Scientist: The target is a type II toxin-antitoxin system RelE/ParE family toxin from Gammaproteobacteria, possibly one domain of it: MTYKLTNKAAADYARLYQYGIENFGYEQAECYAEGMEQRFEAIGNSPFMYPLADQYLEGCRRSVYGVHSIYYRQSQACAEIVRIISREDIEEALK

The starting binder is a nanobody, numbered sequentially along its chain: QVQLVETGGGLVQPGGSLRLSCAASGFTISSSLMGWARQVPGKGLEWVSYIRSESFIYYQDSVKGRFTISRDNAKSTVYLQMNSLKPEDTAVYYCATRYRDSVIGRSRESWGQGTQVTVSS

The two are predicted to dock like this:
């Protein structure tokens, strides 16, 4: 009953966290990151709660957290977080 | 300003162990995401492991159970203990604190010079 990040999602997470540190400071970046981790847990506990997102990433669901969309799919034992994309970057993700 | 210095790389046989160290200066490591990325020949950089807090640690699937990341905030040092090494772990390992976002164009990259890890008979 857990989640995991793909390497791409892990890179997305690292990028958004560091961006937050640099632009909004440690406290705000930590608060946002903690909330996002709690959202990852919610996804893992109830993976069908959020809508399908085939129009953006086939086979994935999307959970919106703050200014980011969390794309995931159910794998064998856990929810697999595939990408974490800001609204401004959605076209880059569709490449 | 920000400096990251890696040590501990080398040549090791399959099944062996190495411990990488990253000494950091110019920032407070406890308020940063810190970790290890690697450059495998012919591939781009990939995160191996990173730590944001003791409650959030990432390991890529291929190293889970074999590698352990830790940090010592008092010494401003991050460690990667690498056990049960395999030839596919051969890479240059970089200590890193962030990743460049070329789409928006405004992250600063902070990583060291890299340390070579070679796993070979």
């Amino acid at each position: 009953m857990t989640y995991k990040l793909t390497n791409k999602a892990a890179a997305d997470y690292a990028r958004l966290y560091q961006y937050g540190i640099e632009n909004f400071g440690y406290e705000q970046a930590e608060c946002y990151a903690e909330g996002m981790e709690q959202r990852f847990e919610a996804i893992g506990n109830s993976p069908f709660m959020y809508p399908l997102a085939d129009q953006y990433l086939e086979g994935c669901r999307r959970s919106v957290y703050g200014v980011h969309s969390i794309y995931y799919r159910q794998s064998q034992a856990c929810a697999e977080i595939v990408r974490i994309i800001s609204r401004e970057d959605i076209e880059e993700a569709l490449k | 300003q920000v400096q990251l210095v890696e040590t501990g790389g080398g040549l090791v046989q399959p099944g062996g162990s190495l411990r990488l160290s990253c000494a950091a200066s110019g920032f407070t490591i406890s308020s940063s995401l810190m970790g290890w990325a690697r450059q495998v020949p012919g591939k781009g950089l990939e995160w191996v492991s990173y730590i944001r807090s003791e409650s959030f640690i990432y390991y890529q699937d291929s190293v889970k159970g074999r590698f352990t990341i830790s940090r010592d905030n008092a010494k401003s040092t991050v460690y990667l203990q690498m056990n049960s090494l395999k030839p596919e772990d051969t890479a240059v390992y970089y200590c890193a604190t962030r990743y460049r976002d070329s789409v928006i164009g405004r992250s600063r990259e902070s990583w060291g010079q890299g340390t070579q890890v070679t796993v070979s008979s």

What does the site look like?

Colleague: It is mostly helical, with a strand at one edge. The target's Ala10, Tyr13, Ala14 and Tyr17 meet the binder's Leu33, Tyr50 and their neighbours. The binder's Arg52 forms salt bridges with the target's Glu30 and Glu37, and framework Asp61 forms one with the target's Lys4. All structures and binding effects here are computed, with no binder made or assayed.

Scientist: With that as the baseline, what does Ser31Ala/Tyr50Gly do?

Colleague: Predicted binding is greatly reduced, and the mutant has no reliable pose. In the baseline, Ser31 in CDR1 touches the target's Tyr26, while Tyr50 in CDR2 rests against the target's Ala10 and Tyr13 and hydrogen-bonds to the Ala10 backbone. Glycine offers neither ring nor hydroxyl, so it is the likelier cause, though the mutations aren't separated.

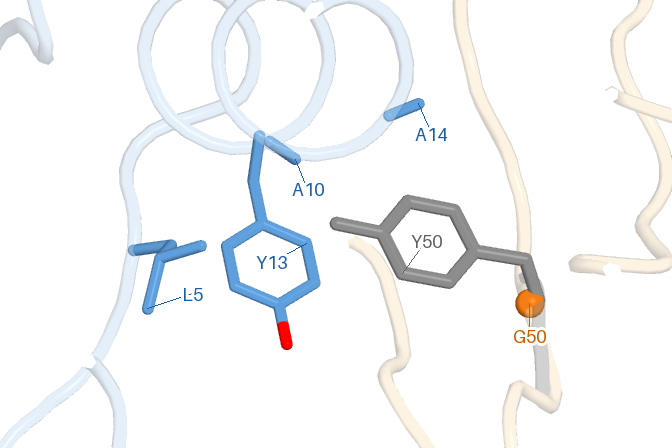
Tyr50Gly overlaid on the baseline pose near the target's Leu5, Ala10, Tyr13 and Ala14, with the old side chain gray, the new one orange and target residues blue. Dashes in these pictures mark polar contacts in a single prediction; the text follows the consensus of the predictions, so the two can differ.

Scientist: And Leu33Asn, in CDR1?

Colleague: Here predicted binding is sharply reduced. Leu33 lies against the target's Tyr13, Ala14 and Tyr17, and with asparagine the placement becomes uncertain. A polar amide probably pays to shed its water on this largely nonpolar patch and gets little back.

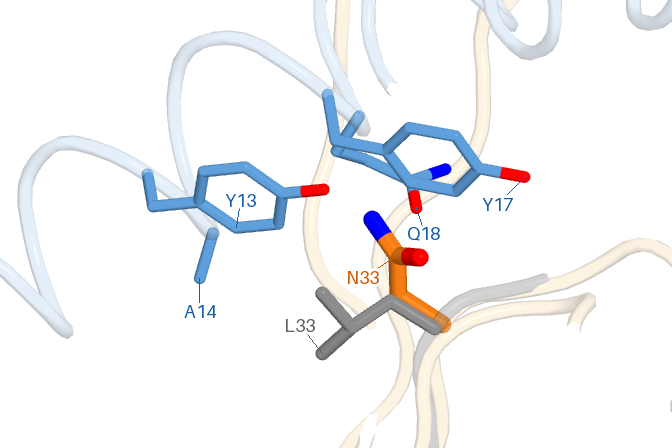
Leu33Asn overlaid on the baseline pose beside the target's Tyr13, Ala14 and Tyr17.

Scientist: What about Arg98Ile/Ser107Ala, in CDR3?

Colleague: Predicted binding is improved, so this becomes the baseline. Arg98 touches only the target's Gln18, whereas isoleucine also reaches Ala14. Ser107 grazes the target's Glu22, whereas alanine settles against Gln18, Ile21 and Glu22. The binder's Arg100 also meets the target's Ile21, and Arg106 gains a salt bridge to Glu22. Less polar side chains seem to seat the loop closer to the helix, but the credit belongs to the pair.

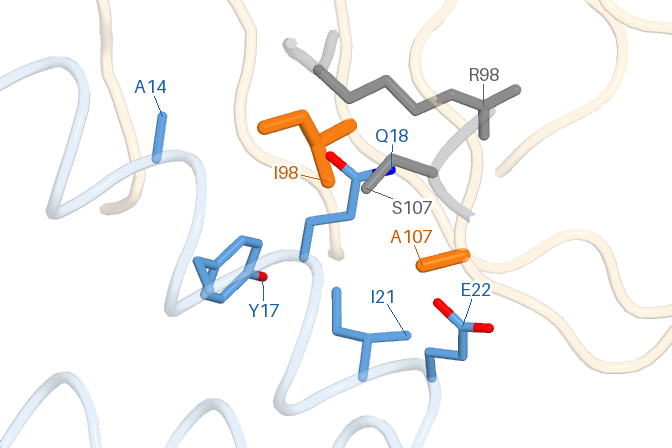
Arg98Ile/Ser107Ala by the target's Ala14, Gln18, Ile21 and Glu22, with the earlier binder overlaid on the new pose.

Scientist: How does Phe56Leu fare, in CDR2?

Colleague: It leaves predicted binding reduced, with no dependable pose. Phe56 sits among the target's Tyr13, Glu37 and Phe40. Leucine is also hydrophobic, so the problem is presumably the loss of a broad, flat ring among aromatic neighbours.

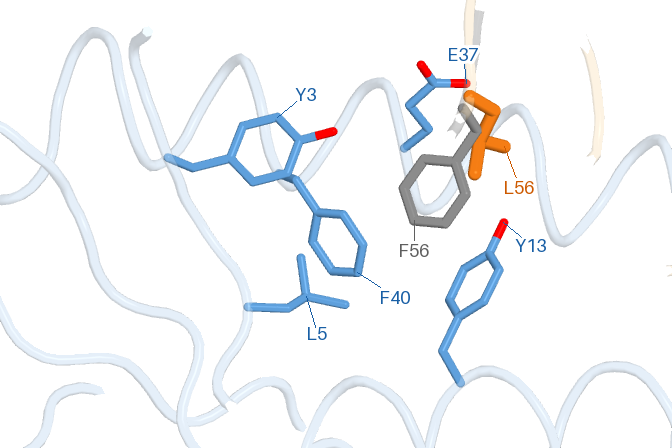
Phe56Leu overlaid on the baseline pose near the target's Tyr13, Glu37 and Phe40.

Scientist: What happens with Ser55Tyr/Arg106Leu?

Colleague: Predicted binding is reduced. In CDR2, Ser55 only brushes the target's Glu37, and tyrosine finds no lasting partner. In CDR3, leucine cannot keep Arg106's salt bridge and just skims the target's Ile21 and Glu22. The binder's Arg100 gains contact with the target's Tyr26, but Leu33 loses Ala14. The missing charge pair is a plausible cause.

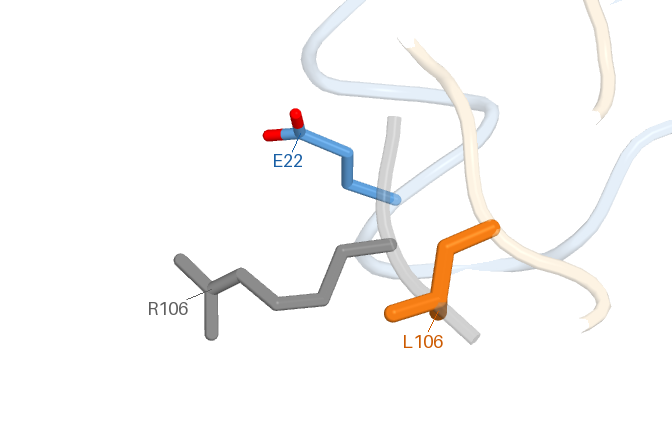
Arg106Leu beside the target's Glu22.

Scientist: And Leu33Phe/Ser55Gly?

Colleague: With this pair, predicted binding is improved, and both mutations carry forward. Phe33 covers the target's Ala14 and Tyr17, as leucine does in the baseline, and Gly55 makes no persistent contact. The binder's Arg100 now lies against the target's Tyr26 and gains hydrogen bonds there and to the Glu22 backbone. Meanwhile, the binder's Ser31 loses Tyr26 and Arg52 loses Tyr13. A larger ring or a more flexible CDR2 may help, but the contacts don't say which.

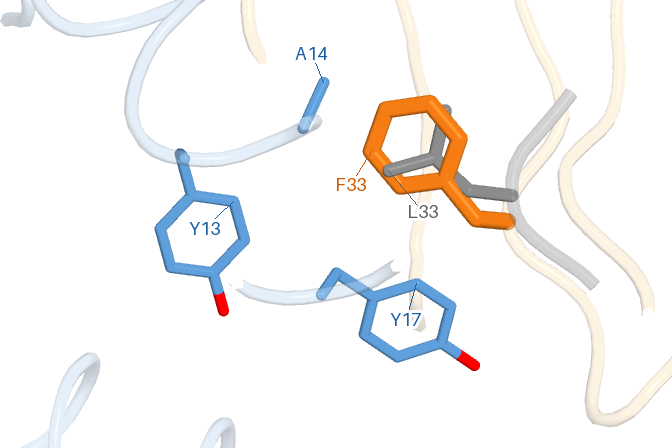
Leu33Phe beside the target's Tyr13, Ala14 and Tyr17.

Scientist: What does Phe56Leu do on this baseline?

Colleague: Predicted binding is greatly reduced, without a settled pose. Phe56 now touches the target's Tyr3 and Leu5 as well as Tyr13, Glu37 and Phe40. It spans strand and helices, which leucine is probably too small to do.

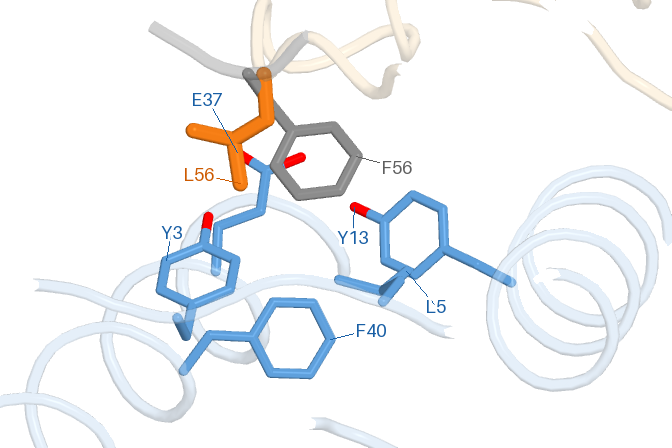
Phe56Leu overlaid on the baseline pose among the target's Tyr3, Leu5, Tyr13, Glu37 and Phe40.

Scientist: How about Tyr50His/Ile98Leu?

Colleague: The mutant's predicted binding is much reduced, and its position is unresolved. Histidine is shorter than Tyr50 and may miss the target's Ala10 backbone. Leucine branches differently from Ile98, which fits against the target's Ala14, Tyr17 and Gln18. Either could be responsible.

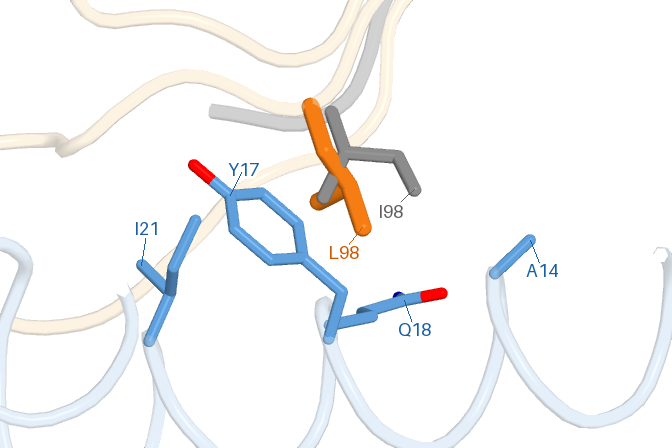
Ile98Leu overlaid on the baseline pose by the target's Ala14, Tyr17 and Gln18.

Scientist: And Phe33Leu/Phe56Leu?

Colleague: Predicted binding is sharply reduced, with no trustworthy pose. Two rings go, one from the target's Ala14 and Tyr17, the other from the pocket around its Phe40. Phe56Leu alone has a similarly large effect, so this says little about position 33.

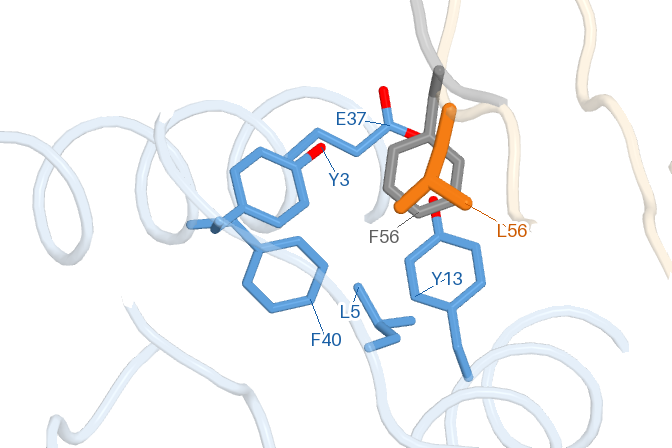
Phe56Leu near the target's Tyr3, Leu5, Tyr13 and Phe40.

Scientist: What comes of Phe56Met/Ile98Val?

Colleague: Greatly reduced predicted binding, and no clear placement. Methionine is long and flexible but lacks the flat face Phe56 offers the target's Tyr13 and Phe40. Valine gives the target's Ala14 and Tyr17 one carbon less than Ile98 does. Both may loosen the fit.

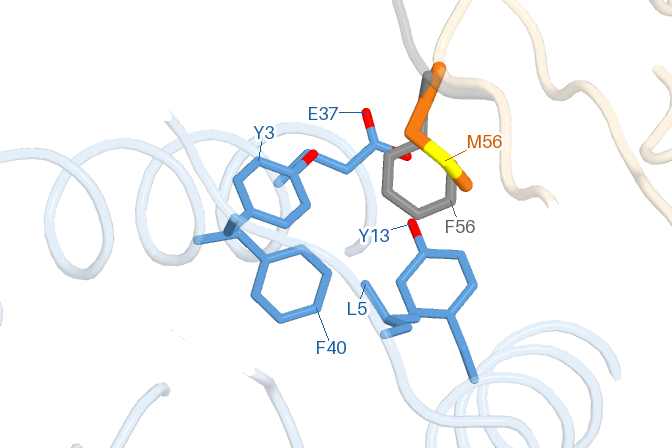
Phe56Met overlaid on the baseline pose near the target's Leu5, Tyr13 and Phe40.

Scientist: And Ile98Val/Arg100Tyr, both in CDR3?

Colleague: Predicted binding is reduced. Val98 keeps the target's Gln18 but loses Ala14 and Tyr17. Arg100 hydrogen-bonds to the backbones of the target's Ile21 and Glu22 and uses its own backbone to bond with Tyr26, whereas tyrosine merely rests on Ile21. The binder's Ala107 also loses the target's Gln18, though framework Trp47 gains Ala11. The loop's hold seems to weaken at both mutated positions.

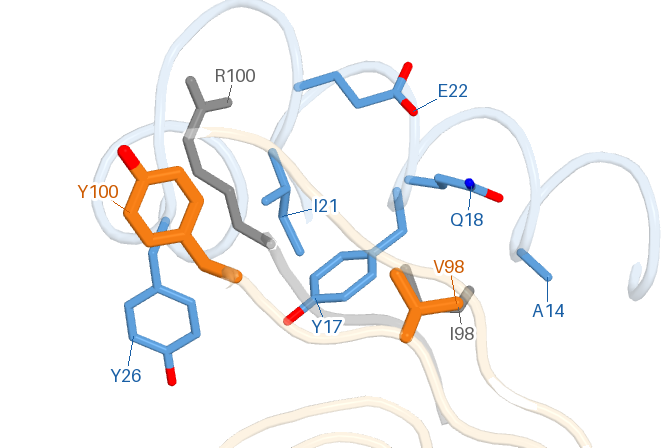
Ile98Val/Arg100Tyr along the target's Ala14, Tyr17, Gln18, Ile21, Glu22 and Tyr26.

Scientist: What about Arg100Lys?

Colleague: Predicted binding is improved, making this the baseline. Lysine keeps the hydrogen bonds to the target's Glu22 backbone and Tyr26. It gives up the one to Ile21, but lies against Ile21 and Glu22 as well as Tyr26. Elsewhere, the binder's Arg52 adds packing against the target's Glu37. A slimmer chain probably nestles better here while retaining a positive, hydrogen-donating tip.

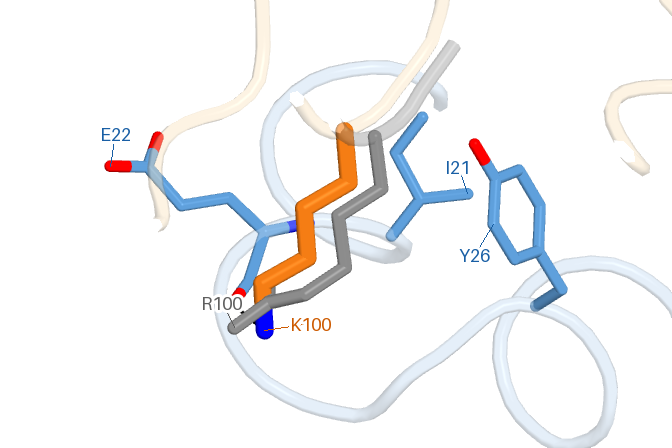
Arg100Lys beside the target's Ile21, Glu22 and Tyr26.

Scientist: How does Phe56Leu/Tyr58Trp come out, in CDR2?

Colleague: Its predicted binding is greatly reduced. Leu56 keeps the target's Tyr3, Tyr13 and Glu37 and adds a backbone hydrogen bond to Glu37, but loses Leu5 and Phe40. Trp58 retains tyrosine's contacts with the target's Leu5 and Ala10, adding Asn7 and a hydrogen bond to the Leu5 backbone. The binder's Trp47 loses the target's Ala14, and Ala107 loses Ile21. The new bonds apparently cannot offset the lost packing.

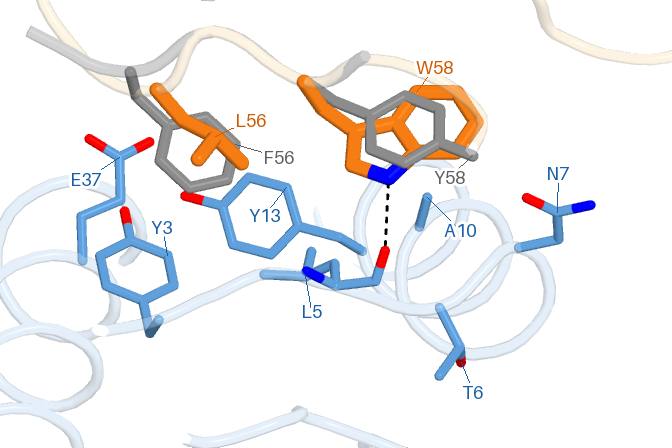
Phe56Leu/Tyr58Trp near the target's Tyr3, Leu5, Asn7, Ala10, Tyr13 and Glu37.

Scientist: And Ser30Tyr/Phe56Leu?

Colleague: Predicted binding is much reduced, and no pose is convincing. Ser30, in CDR1, has no regular contact to lose, so removing Phe56's ring from beside the target's Tyr13 and Phe40 is the simpler explanation.

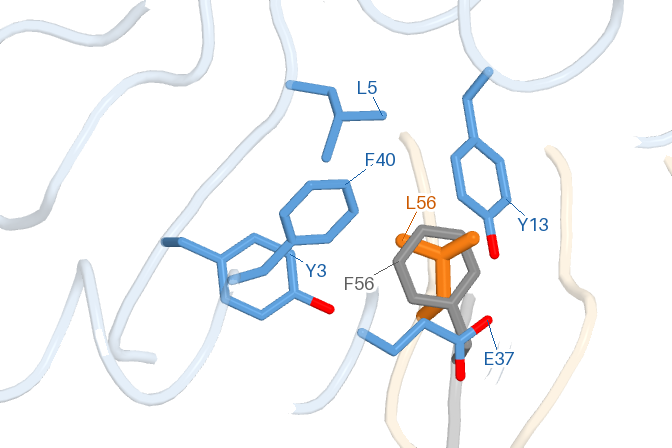
Phe56Leu beside the target's Tyr13, Glu37 and Phe40.

Scientist: What does Tyr50Asp/Arg108Met give?

Colleague: Sharply reduced predicted binding, with the placement in doubt. Arg108, in CDR3, hardly reaches the target's Gln18. Aspartate at 50 replaces the ring covering the target's Ala10 and Tyr13 with a short, charged group. I suspect that mutation more, although it isn't isolated.

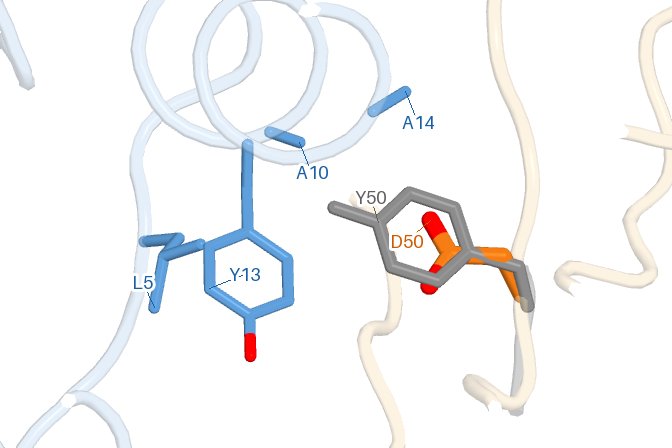
Tyr50Asp overlaid on the baseline pose near the target's Ala10, Tyr13 and Ala14.

Scientist: And Phe56Leu alone, with Lys100 in place?

Colleague: Predicted binding is greatly reduced here too, with no firm pose. Lys100 works at the other end of the site and apparently cannot replace what Phe56 does between the target's Leu5 and Phe40.

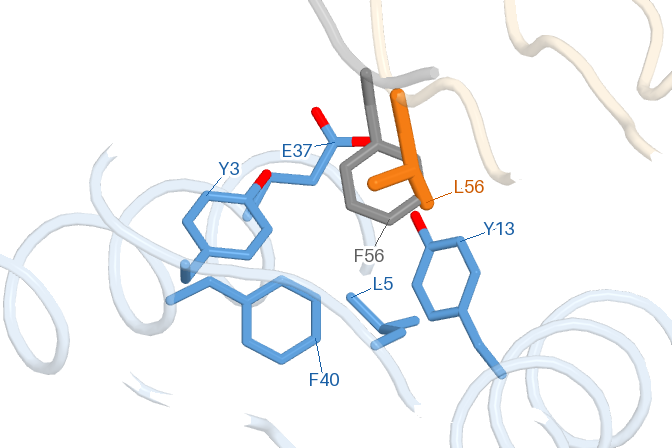
Phe56Leu among the target's Tyr3, Leu5, Tyr13, Glu37 and Phe40.

Scientist: How about Ile98Pro/Arg106Lys?

Colleague: For that pair, predicted binding is heavily reduced and the pose uncertain. Proline constrains the backbone and could distort CDR3 where Ile98 meets the target's Ala14, Tyr17 and Gln18. Lysine keeps Arg106's charge but might pair less well with the target's Glu22. Their effects can't be separated.

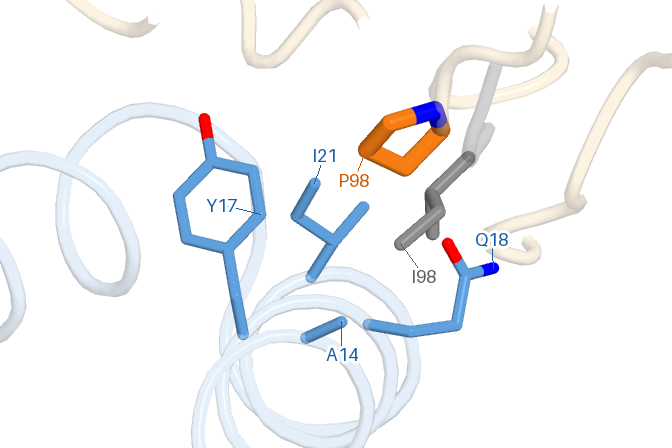
Ile98Pro by the target's Ala14, Tyr17, Gln18 and Ile21.

Scientist: And Ser30Tyr/Ser32Leu, in CDR1?

Colleague: Predicted binding is improved, and the pair joins the baseline. Neither serine holds a contact, nor does Tyr30, but Leu32 reaches the target's Tyr26. The binder's Arg52 regains its hydrogen bond to the target's Tyr13 while losing packing against Glu37. The binder's Ser53 hydrogen-bonds to the target's Glu30, and Asp61 packs against Lys4. Leucine against an aromatic ring is an attractive explanation, though Tyr30 may act indirectly.

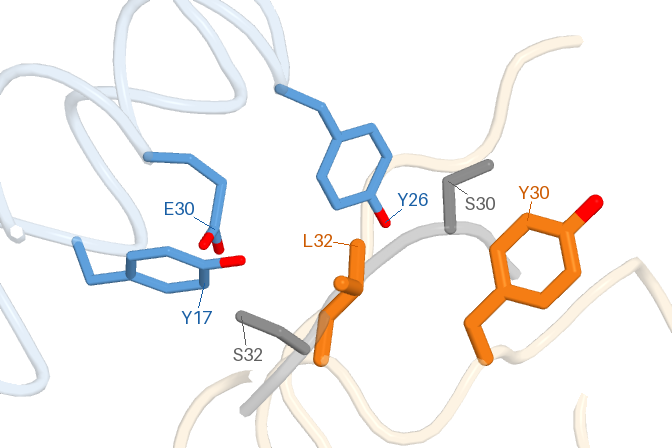
Ser30Tyr/Ser32Leu near the target's Tyr17, Tyr26 and Glu30.

Scientist: What about Phe56Gly?

Colleague: Predicted binding is greatly reduced, with no reliable pose. Glycine has no side chain to fill the space among the target's Tyr3, Leu5, Tyr13, Glu37 and Phe40, and it may also make CDR2 floppier.

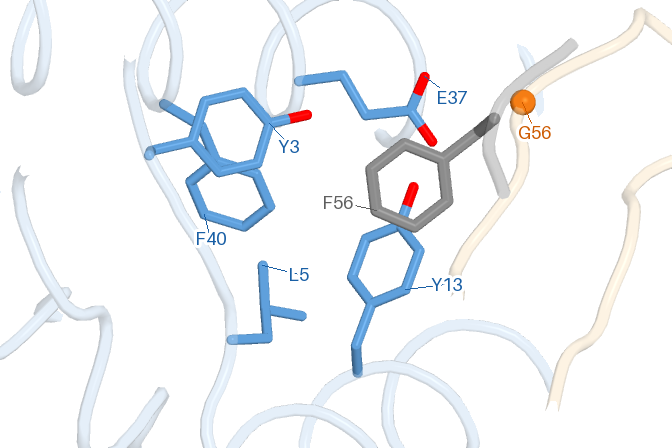
Phe56Gly near the target's Tyr3, Leu5, Tyr13, Glu37 and Phe40.

Scientist: Which design is best overall?

Colleague: The one carrying Ser30Tyr/Ser32Leu/Leu33Phe/Ser55Gly/Arg98Ile/Arg100Lys/Ser107Ala. Its predicted binding is greatly improved over the start, and its interface is modelled with confidence. Its sequence is: QVQLVETGGGLVQPGGSLRLSCAASGFTIYSLFMGWARQVPGKGLEWVSYIRSEGFIYYQDSVKGRFTISRDNAKSTVYLQMNSLKPEDTAVYYCATIYKDSVIGRARESWGQGTQVTVSS

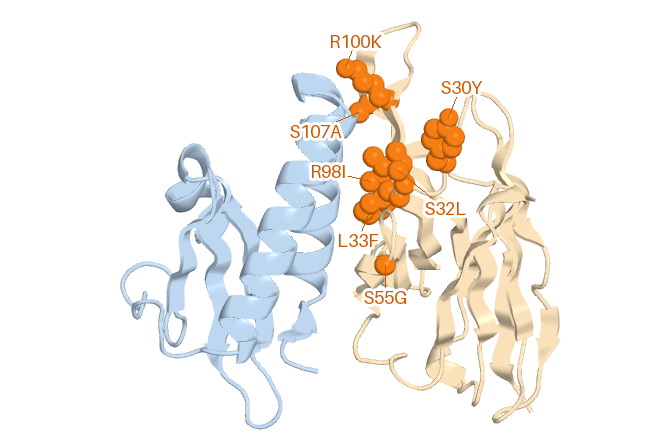
The final complex, with the target pale blue, the binder pale orange and side chains that differ from the start as orange spheres.

Scientist: So what does this target want from a binder?

Colleague: The predictions favor a hydrophobic, largely aromatic core. The clearest case is Phe56, in the pocket formed by the target's Tyr3, Leu5, Tyr13, Glu37 and Phe40. They also favor Tyr50 over the target's Ala10, with Phe33 and Ile98 over Ala14 and Tyr17, though that evidence comes mostly from paired mutations.

Around the core, they favor Leu32 and Lys100 against the target's Tyr26, a small Ala107 by Ile21, and positive partners for the target's glutamates: Arg106 for Glu22, and Arg52 for Glu30 and Glu37. Arg52 is never varied, so its role is inferred from contacts alone.

They argue against leucine or glycine at 56 and a polar amide at 33. More tentatively, they disfavor methionine at 56, smaller residues at 50, trading Ile98 for leucine, valine or proline, and removing the positive charge at 100 or 106.